# Exploring an antibody interface with an Erwinia tracheiphila phage protein

The surface this antibody Fv covers on its target, a phage protein from Erwinia tracheiphila, combines N-terminal strand residues with a C-terminal helical stretch. The structures are computed, and each outcome reflects a prediction rather than a measured affinity.

Target: MPAKLLMKEILQVTPDSKAELVIWEVDPAVKTSNHKYKYRLAYIVSNTCVVRYDNEAGKGDHKHIGDTEVKTIFTTVQQLLKDFWTDVKIFQR

Starting design: VH: QVQLVESGGGLIQPGGSLRLSCAVSGFVLGLVSMTWVRQAPGKGLEWVSVISIDGNTKYADSVVGRFTISRDNSKNTLYLQMNSLRAEDTAVYYCASSFPFYSDSIYFRYWGQGTLVTVSS VL: DIQMTQSPSTLSASVGDRVTITCRASQSTNTKAAWYQQKPGKAPKLLIYDTRILHSGVPSRFSGSGSGTEFTLTISSLQPDDFATYYCQQHDSSGRVTFGQGTKVDIK

Modelled complex:
Amino acid sequence: MPAKLLMKEILQVTPDSKAELVIWEVDPAVKTSNHKYKYRLAYIVSNTCVVRYDNEAGKGDHKHIGDTEVKTIFTTVQQLLKDFWTDVKIFQR
Amino acid sequence: QVQLVESGGGLIQPGGSLRLSCAVSGFVLGLVSMTWVRQAPGKGLEWVSVISIDGNTKYADSVVGRFTISRDNSKNTLYLQMNSLRAEDTAVYYCASSFPFYSDSIYFRYWGQGTLVTVSS
Amino acid sequence: DIQMTQSPSTLSASVGDRVTITCRASQSTNTKAAWYQQKPGKAPKLLIYDTRILHSGVPSRFSGSGSGTEFTLTISSLQPDDFATYYCQQHDSSGRVTFGQGTKVDIK
């Protein structure tokens, strides 16, 4: 199966911020991540993406917090989502 | 396109059993909390049961011990097994989904059309 | 368990009226509420979540407010499409959900 959409959501978080969440199950696996999931999770405040988790750019699993890029470790889709929302909550402070 | 379709409602005698299904398309069942809500004819909305992402279940006091919520992620289908049915269980039963994985908030973004269960002797 | 009491239970209004529906929770363990609209024979439709956030596609004449145990849904200028029954909703910290008893908005 080439690709299966697991999640595609746009969620208003505050009146001026939103989350855009896209997760695919892919075959073949994403080369740089060594697992079968392809994702982009973005938290956007006033049209600026301030938190992003993705593995789409050939860089493996990573996140962006503001201008900082950090490698991440993937375990499950559920843990990926928990980690994303944890960073969103921290940023909202 | 998100769609939730309930089925399995019908007429049943008190003490009987019935299993409701909710077929889900447009999102993956295991990534959101899923809920059953019922509405007796001419009455308001009543929460029945929830199954969370991690598989934990909760039930309204009026149905605990008699109803079992479950899901089959391979079929993208939610179930409600209803045993020892009573006249007061007569209602339209809706399945509903919360926002994805946002565990601090339970709001029902998507709803099915409902399926009628009538419990009458 | 949280009990939610809506007022009024019914109201009659004309197109163009400002309509206010109040929902009171029996305890303040959750300060956030949601509001739903339901028309006869149809499933409920989400209007407002997190007390004040307008769900996608909902007209801006709908607004929500409140804190603590008291929450309000306001329709600034009632339209023909708005004659329906409205429900408030909260949940407790354990994930148990409670709806208000509903408010039916009828044409005057």

Numbering is sequential along each chain. Each variant is compared with the working design, the best so far.

## Variant 1

Problem: What do heavy-chain F101A and R109H do together with light-chain I53V?

Solution: They are predicted to impair binding. Heavy-chain Phe101 lies against target Leu11 and Trp85, heavy-chain Arg109 pairs with target Glu9, and light-chain Ile53 meets target Gln12 and Thr14. Smaller replacements may cover less surface, but their placement is uncertain.

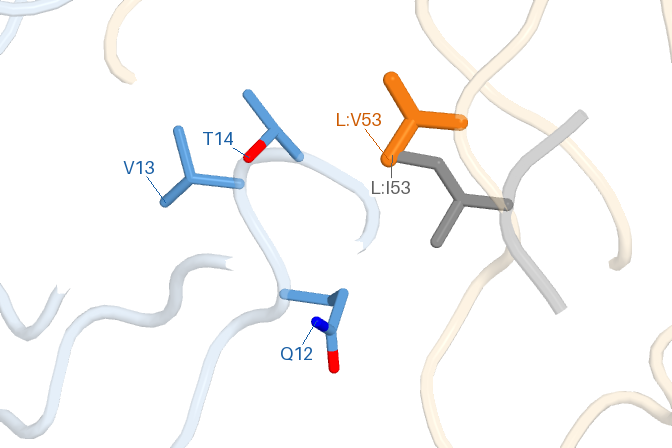
Light-chain I53V near target Gln12, Val13 and Thr14, with the old side chain gray, the new orange and target residues blue. Each close-up shows one of several predicted models, with close polar atoms joined by dashes; the text goes by what most predictions agree on, which may be fewer bonds.

## Variant 2

Problem: How do heavy-chain V28S and R109Y fare?

Solution: The pair is predicted to improve binding and enters the working design. Heavy-chain Ser28 keeps valine's packing and backbone hydrogen bond with target Leu6. Heavy-chain Tyr109 trades the salt bridge to target Glu9 for packing against target Leu11, while heavy-chain Pro100 loses contact with that glutamate. A ring may suit the nonpolar leucine, though neither mutation is tested alone.

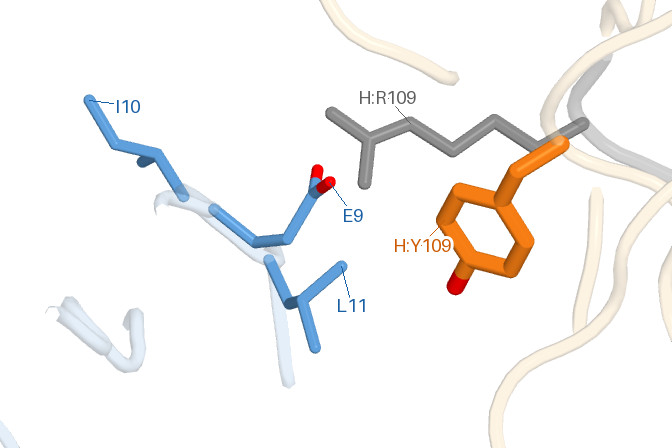
Heavy-chain R109Y beside target Glu9, Ile10 and Leu11.

## Variant 3

Problem: What follows from heavy-chain S28T, F101S and Y102Q?

Solution: Binding is predicted to weaken greatly. In the working design, heavy-chain Phe101 and Tyr102 together cover target Leu11, Val13, Trp85 and Lys89. Small or flexible polar replacements plausibly suit this largely nonpolar patch poorly, but no dependable structure confirms it.

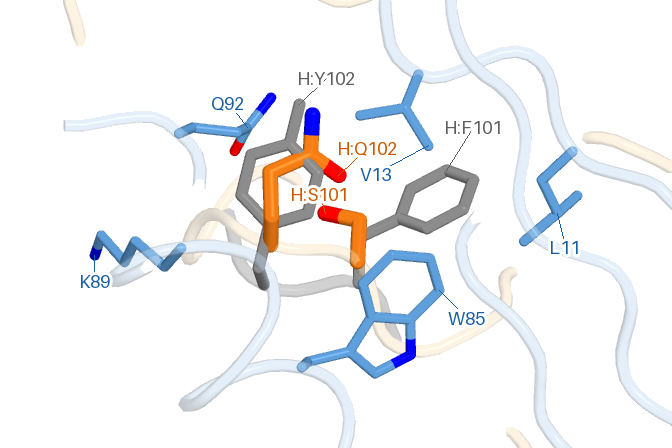
Heavy-chain Y102Q and F101S near target Leu11, Val13, Trp85 and Lys89.

## Variant 4

Problem: What happens with heavy-chain L31R, F101Y and Y109F?

Solution: The combination is predicted to be strongly deleterious. Heavy-chain Leu31 nestles among target Leu6, Met7, Val77 and Gln78, where arginine's charge could be costly to bury. The variant cannot be placed reliably, so blame remains uncertain.

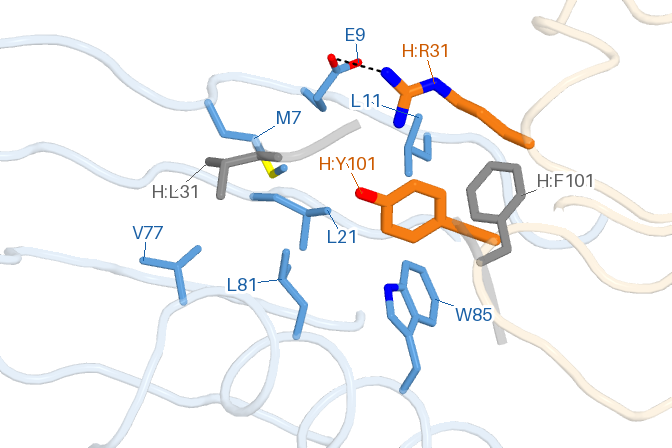
Heavy-chain F101Y and L31R near target Met7, Leu11, Val77 and Trp85.

## Variant 5

Problem: How do heavy-chain F27V and L31W affect the interface?

Solution: They are predicted to weaken binding. Heavy-chain position 27 only grazes target Leu6 either way. Heavy-chain Trp31 reaches target Leu81 but leaves Leu6 and Gln78, and heavy-chain Ser28 loses its backbone bond to target Leu6. The bulky ring may displace the loop, outweighing new contacts such as heavy-chain Val2 with target Glu9.

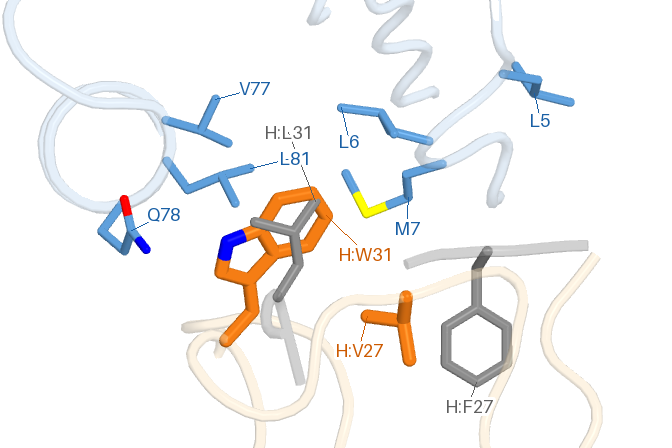
Heavy-chain L31W and F27V near target Leu6, Met7, Val77 and Leu81.

## Variant 6

Problem: What comes of heavy-chain F99P, Y102P and Y107H?

Solution: This set is predicted to impair binding severely. It removes the heavy-chain Phe99 ring from target Met7 and the heavy-chain Tyr102 ring from target Val13, Trp85 and Lys89; heavy-chain Tyr107 has no consistent contact. Two added prolines might distort the loop, whose new position is unresolved.

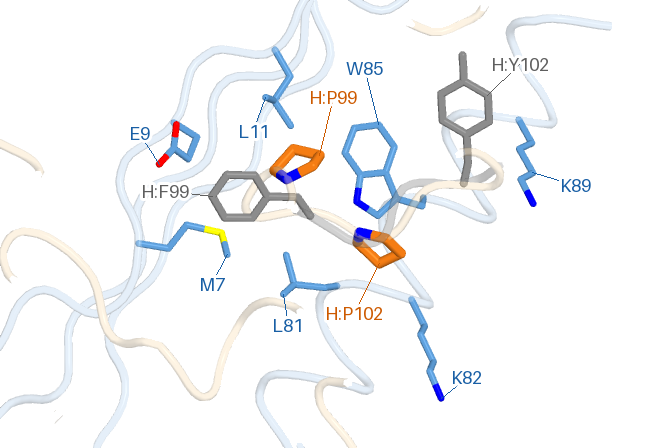
Heavy-chain Y102P and F99P, overlaid on the earlier pose, near target Met7, Trp85 and Lys89.

## Variant 7

Problem: What if heavy-chain F101L and S103E accompany light-chain I53M?

Solution: Binding is predicted to weaken sharply. Beforehand, heavy-chain Phe101 meets target Leu11 and Trp85, heavy-chain Ser103 skims target Lys89, and light-chain Ile53 contacts target Gln12, Thr14 and Pro15. Without a trustworthy new arrangement, these contacts leave the drop unexplained.

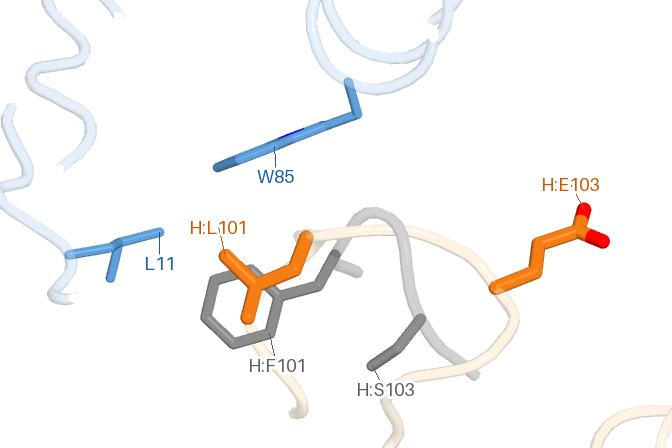
Heavy-chain F101L and S103E with target Leu11 and Trp85.

## Variant 8

Problem: Where do heavy-chain L31T, F99Y and Y102L lead?

Solution: They are predicted to be highly deleterious. Threonine offers less nonpolar surface than heavy-chain Leu31 to target Met7 and Val77, which may matter. However, the other mutations also alter contacting residues, and no clear binding geometry emerges.

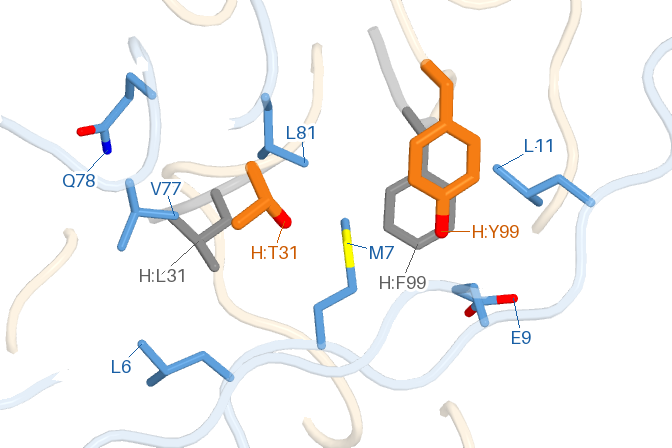
Heavy-chain L31T and F99Y near target Leu6, Met7, Leu11 and Val77.

## Variant 9

Problem: How do heavy-chain F27V and F99M combine with light-chain D50P?

Solution: Together they are predicted to impair binding. Heavy-chain Met99 keeps target Met7 and adds Glu9, while heavy-chain Val27 stays peripheral. Light-chain Pro50 loses aspartate's faint contact with target Val13, and light-chain Tyr49 stops packing against target Gln12, suggesting that proline disturbs its neighbor.

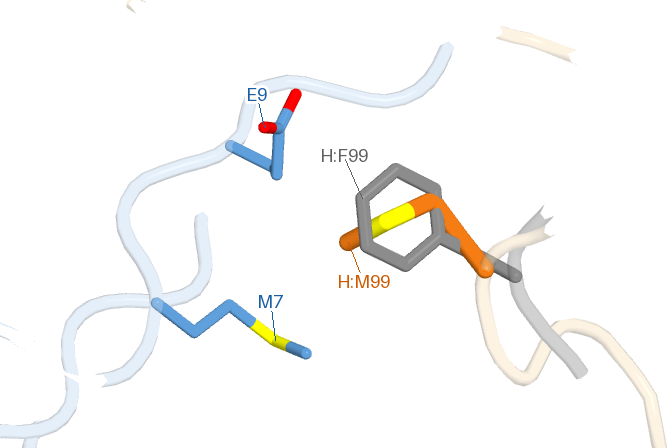
Heavy-chain F99M beside target Met7 and Glu9.

## Variant 10

Problem: What is the effect of heavy-chain L31G and P100F?

Solution: The pair is predicted to weaken binding drastically. Glycine removes the side chain that contacts target Leu6, Met7, Val77 and Gln78, while phenylalanine adds bulk where proline brushes target Trp85. Either could contribute, and the modelled complex is too uncertain to say.

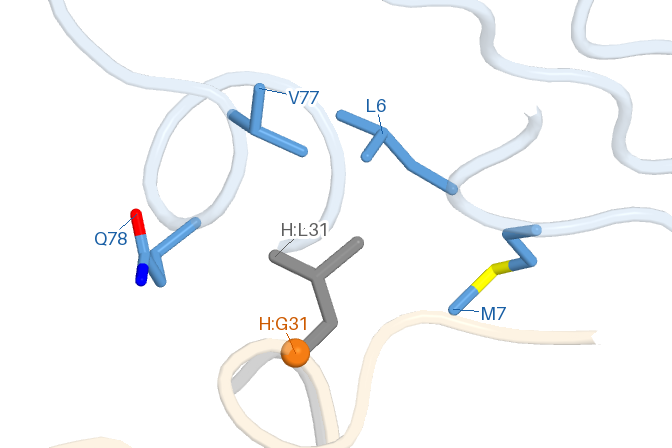
Heavy-chain L31G, overlaid on the earlier pose, with target Leu6, Met7, Val77 and Gln78.

## Variant 11

Problem: What about heavy-chain F27M and F101M with light-chain I53Y?

Solution: These are predicted to be deleterious. Heavy-chain Met27 remains marginal, and heavy-chain Met101 loses target Leu11 and only grazes Trp85. Light-chain Tyr53 exchanges packing against target Gln12, Thr14 and Pro15 for glancing contacts with Val13 and Gln92. Looser packing at both sites may explain the result.

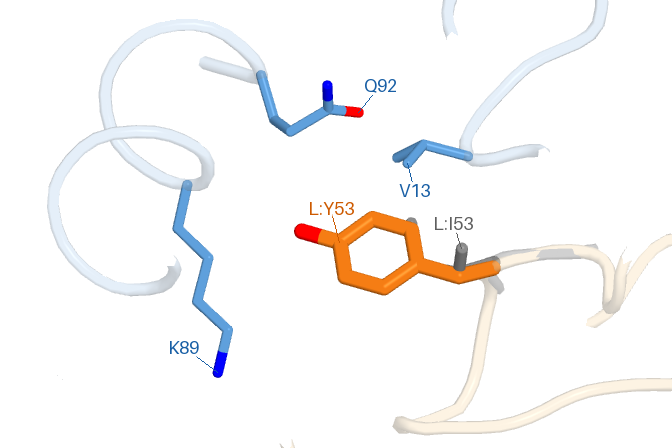
Light-chain I53Y, with the old binder overlaid on the new pose, near target Val13, Lys89 and Gln92.

## Variant 12

Problem: What happens with heavy-chain I53T, F101L and Y102P?

Solution: They are predicted to strengthen binding and are carried forward. Heavy-chain Pro102 keeps tyrosine's contacts and adds target Gln92. Heavy-chain Pro100 now rests against target Trp85, and heavy-chain Asp104 forms a salt bridge with target Lys89. Meanwhile, heavy-chain Thr53 leaves target Gln78, and heavy-chain Leu101 only brushes target Leu11 and Trp85.

A better-seated loop may offset those losses. Y102P and F101L also occur in variants 6 and 7, respectively, so the accompanying mutations appear to matter.

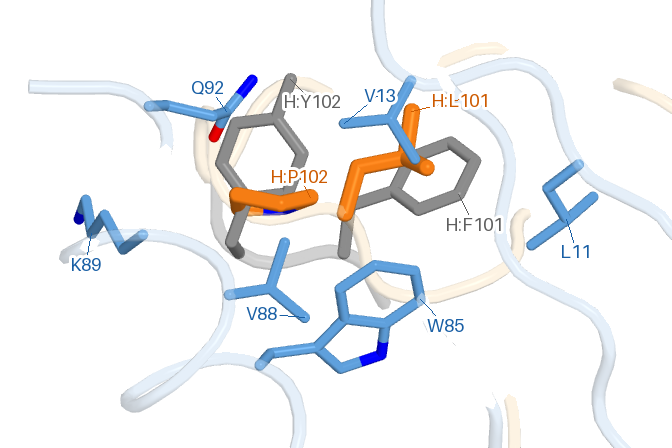
Heavy-chain Y102P and F101L near target Leu11, Val13, Trp85, Lys89 and Gln92.

## Variant 13

Problem: How do heavy-chain G30K and L101V fare with light-chain I53V?

Solution: The trio is predicted to impair binding. Heavy-chain Lys30 makes only faint contacts with target Tyr37 and Gln78, heavy-chain Val101 no longer reaches target Leu11, and light-chain Val53 retains target Gln12 and Thr14. These small differences offer no clear explanation.

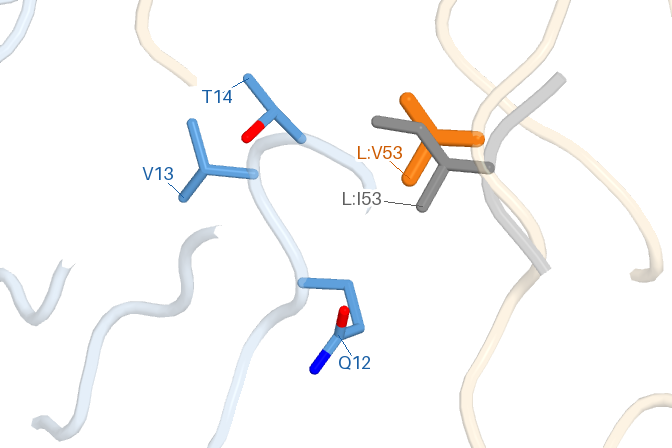
Light-chain I53V beside target Gln12, Val13 and Thr14.

## Variant 14

Problem: What results from heavy-chain P100E, Y107H and Y109F?

Solution: They are predicted to be beneficial and join the working design. Heavy-chain Glu100 preserves proline's packing and backbone hydrogen bond with target Trp85, heavy-chain Phe109 stays against target Leu11, and heavy-chain position 107 still lacks a stable contact. Heavy-chain Pro102 loses its backbone bond to target Lys89, so the contacts do not explain the gain.

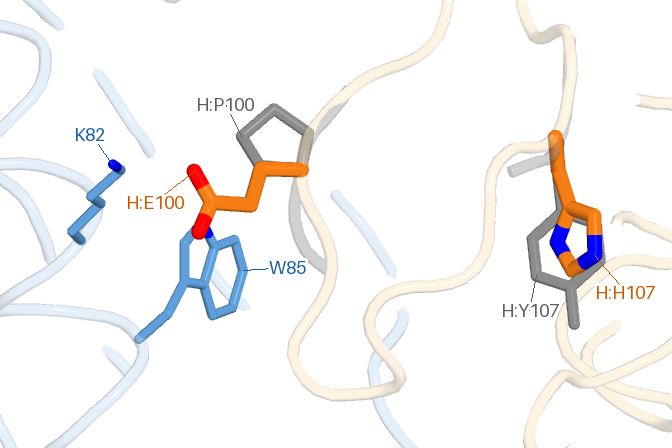
Heavy-chain P100E and Y107H with target Lys82 and Trp85.

## Variant 15

Problem: What do heavy-chain S28A and P102Y do alongside light-chain I53F?

Solution: Binding is predicted to weaken. Heavy-chain Ala28 preserves the contacts with target Leu6. Heavy-chain Tyr102 gains target Leu11 and a hydrogen bond to Gln12 but leaves Lys89, while heavy-chain Glu100 loses its bond to target Trp85. Light-chain Phe53 shifts from target Gln12 and Val13 to Thr14 and Pro15. Either rearrangement could be responsible.

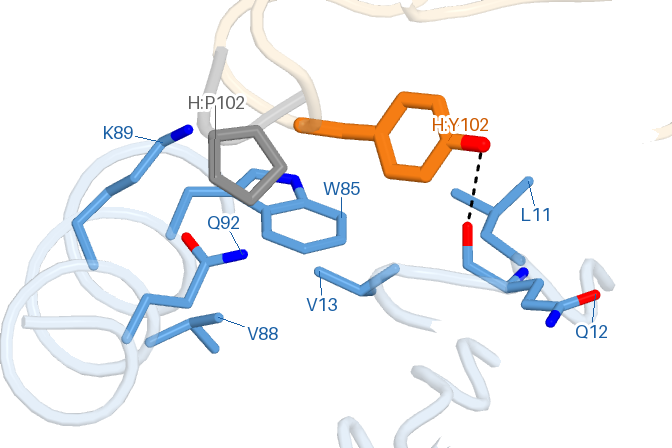
Heavy-chain P102Y near target Leu11, Gln12, Val13, Trp85 and Lys89.

## What the target wants from a binder

Variant 14 is the overall best, carrying heavy-chain V28S, I53T, P100E, F101L, Y102P, Y107H and R109F. It is predicted to bind far better than the starting design, with moderate confidence in its interface.

Final design: VH: QVQLVESGGGLIQPGGSLRLSCAVSGFSLGLVSMTWVRQAPGKGLEWVSVISTDGNTKYADSVVGRFTISRDNSKNTLYLQMNSLRAEDTAVYYCASSFELPSDSIHFFYWGQGTLVTVSS VL: DIQMTQSPSTLSASVGDRVTITCRASQSTNTKAAWYQQKPGKAPKLLIYDTRILHSGVPSRFSGSGSGTEFTLTISSLQPDDFATYYCQQHDSSGRVTFGQGTKVDIK

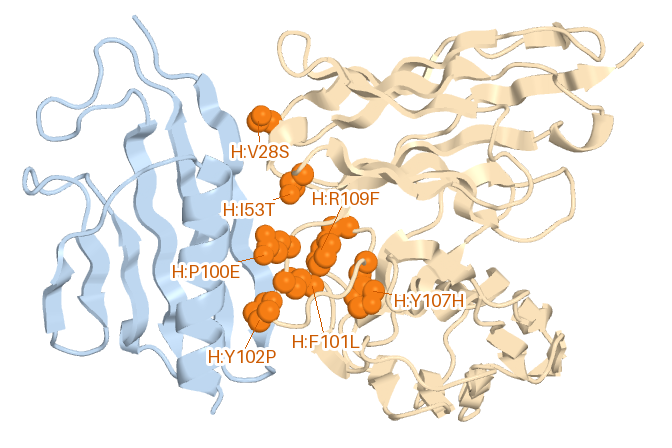
The final complex, with the target pale blue, the binder pale orange and side chains that differ from the start as orange spheres.

Along the target's strands, the predictions favor a backbone hydrogen bond from heavy-chain position 28 to target Leu6, which several small residues support. They also favor leucine at heavy-chain 31, bridging target Met7 and Val77, and aromatic rings at heavy-chain 99 and 109 around target Leu11. Heavy-chain Tyr110 hydrogen-bonds to target Glu9, while light-chain Tyr49 and Ile53 cover target Gln12.

At the helix, the favored arrangement sets heavy-chain Glu100 and a compact Pro102 against target Trp85, with acidic heavy-chain Asp104 opposite target Lys89.

The predictions disfavor variants with charged, small or very bulky residues at heavy-chain 31, side chains smaller than leucine at heavy-chain 101, or replacements for heavy-chain Phe99 or light-chain Ile53. Because every variant combines mutations, each of these preferences remains an inference.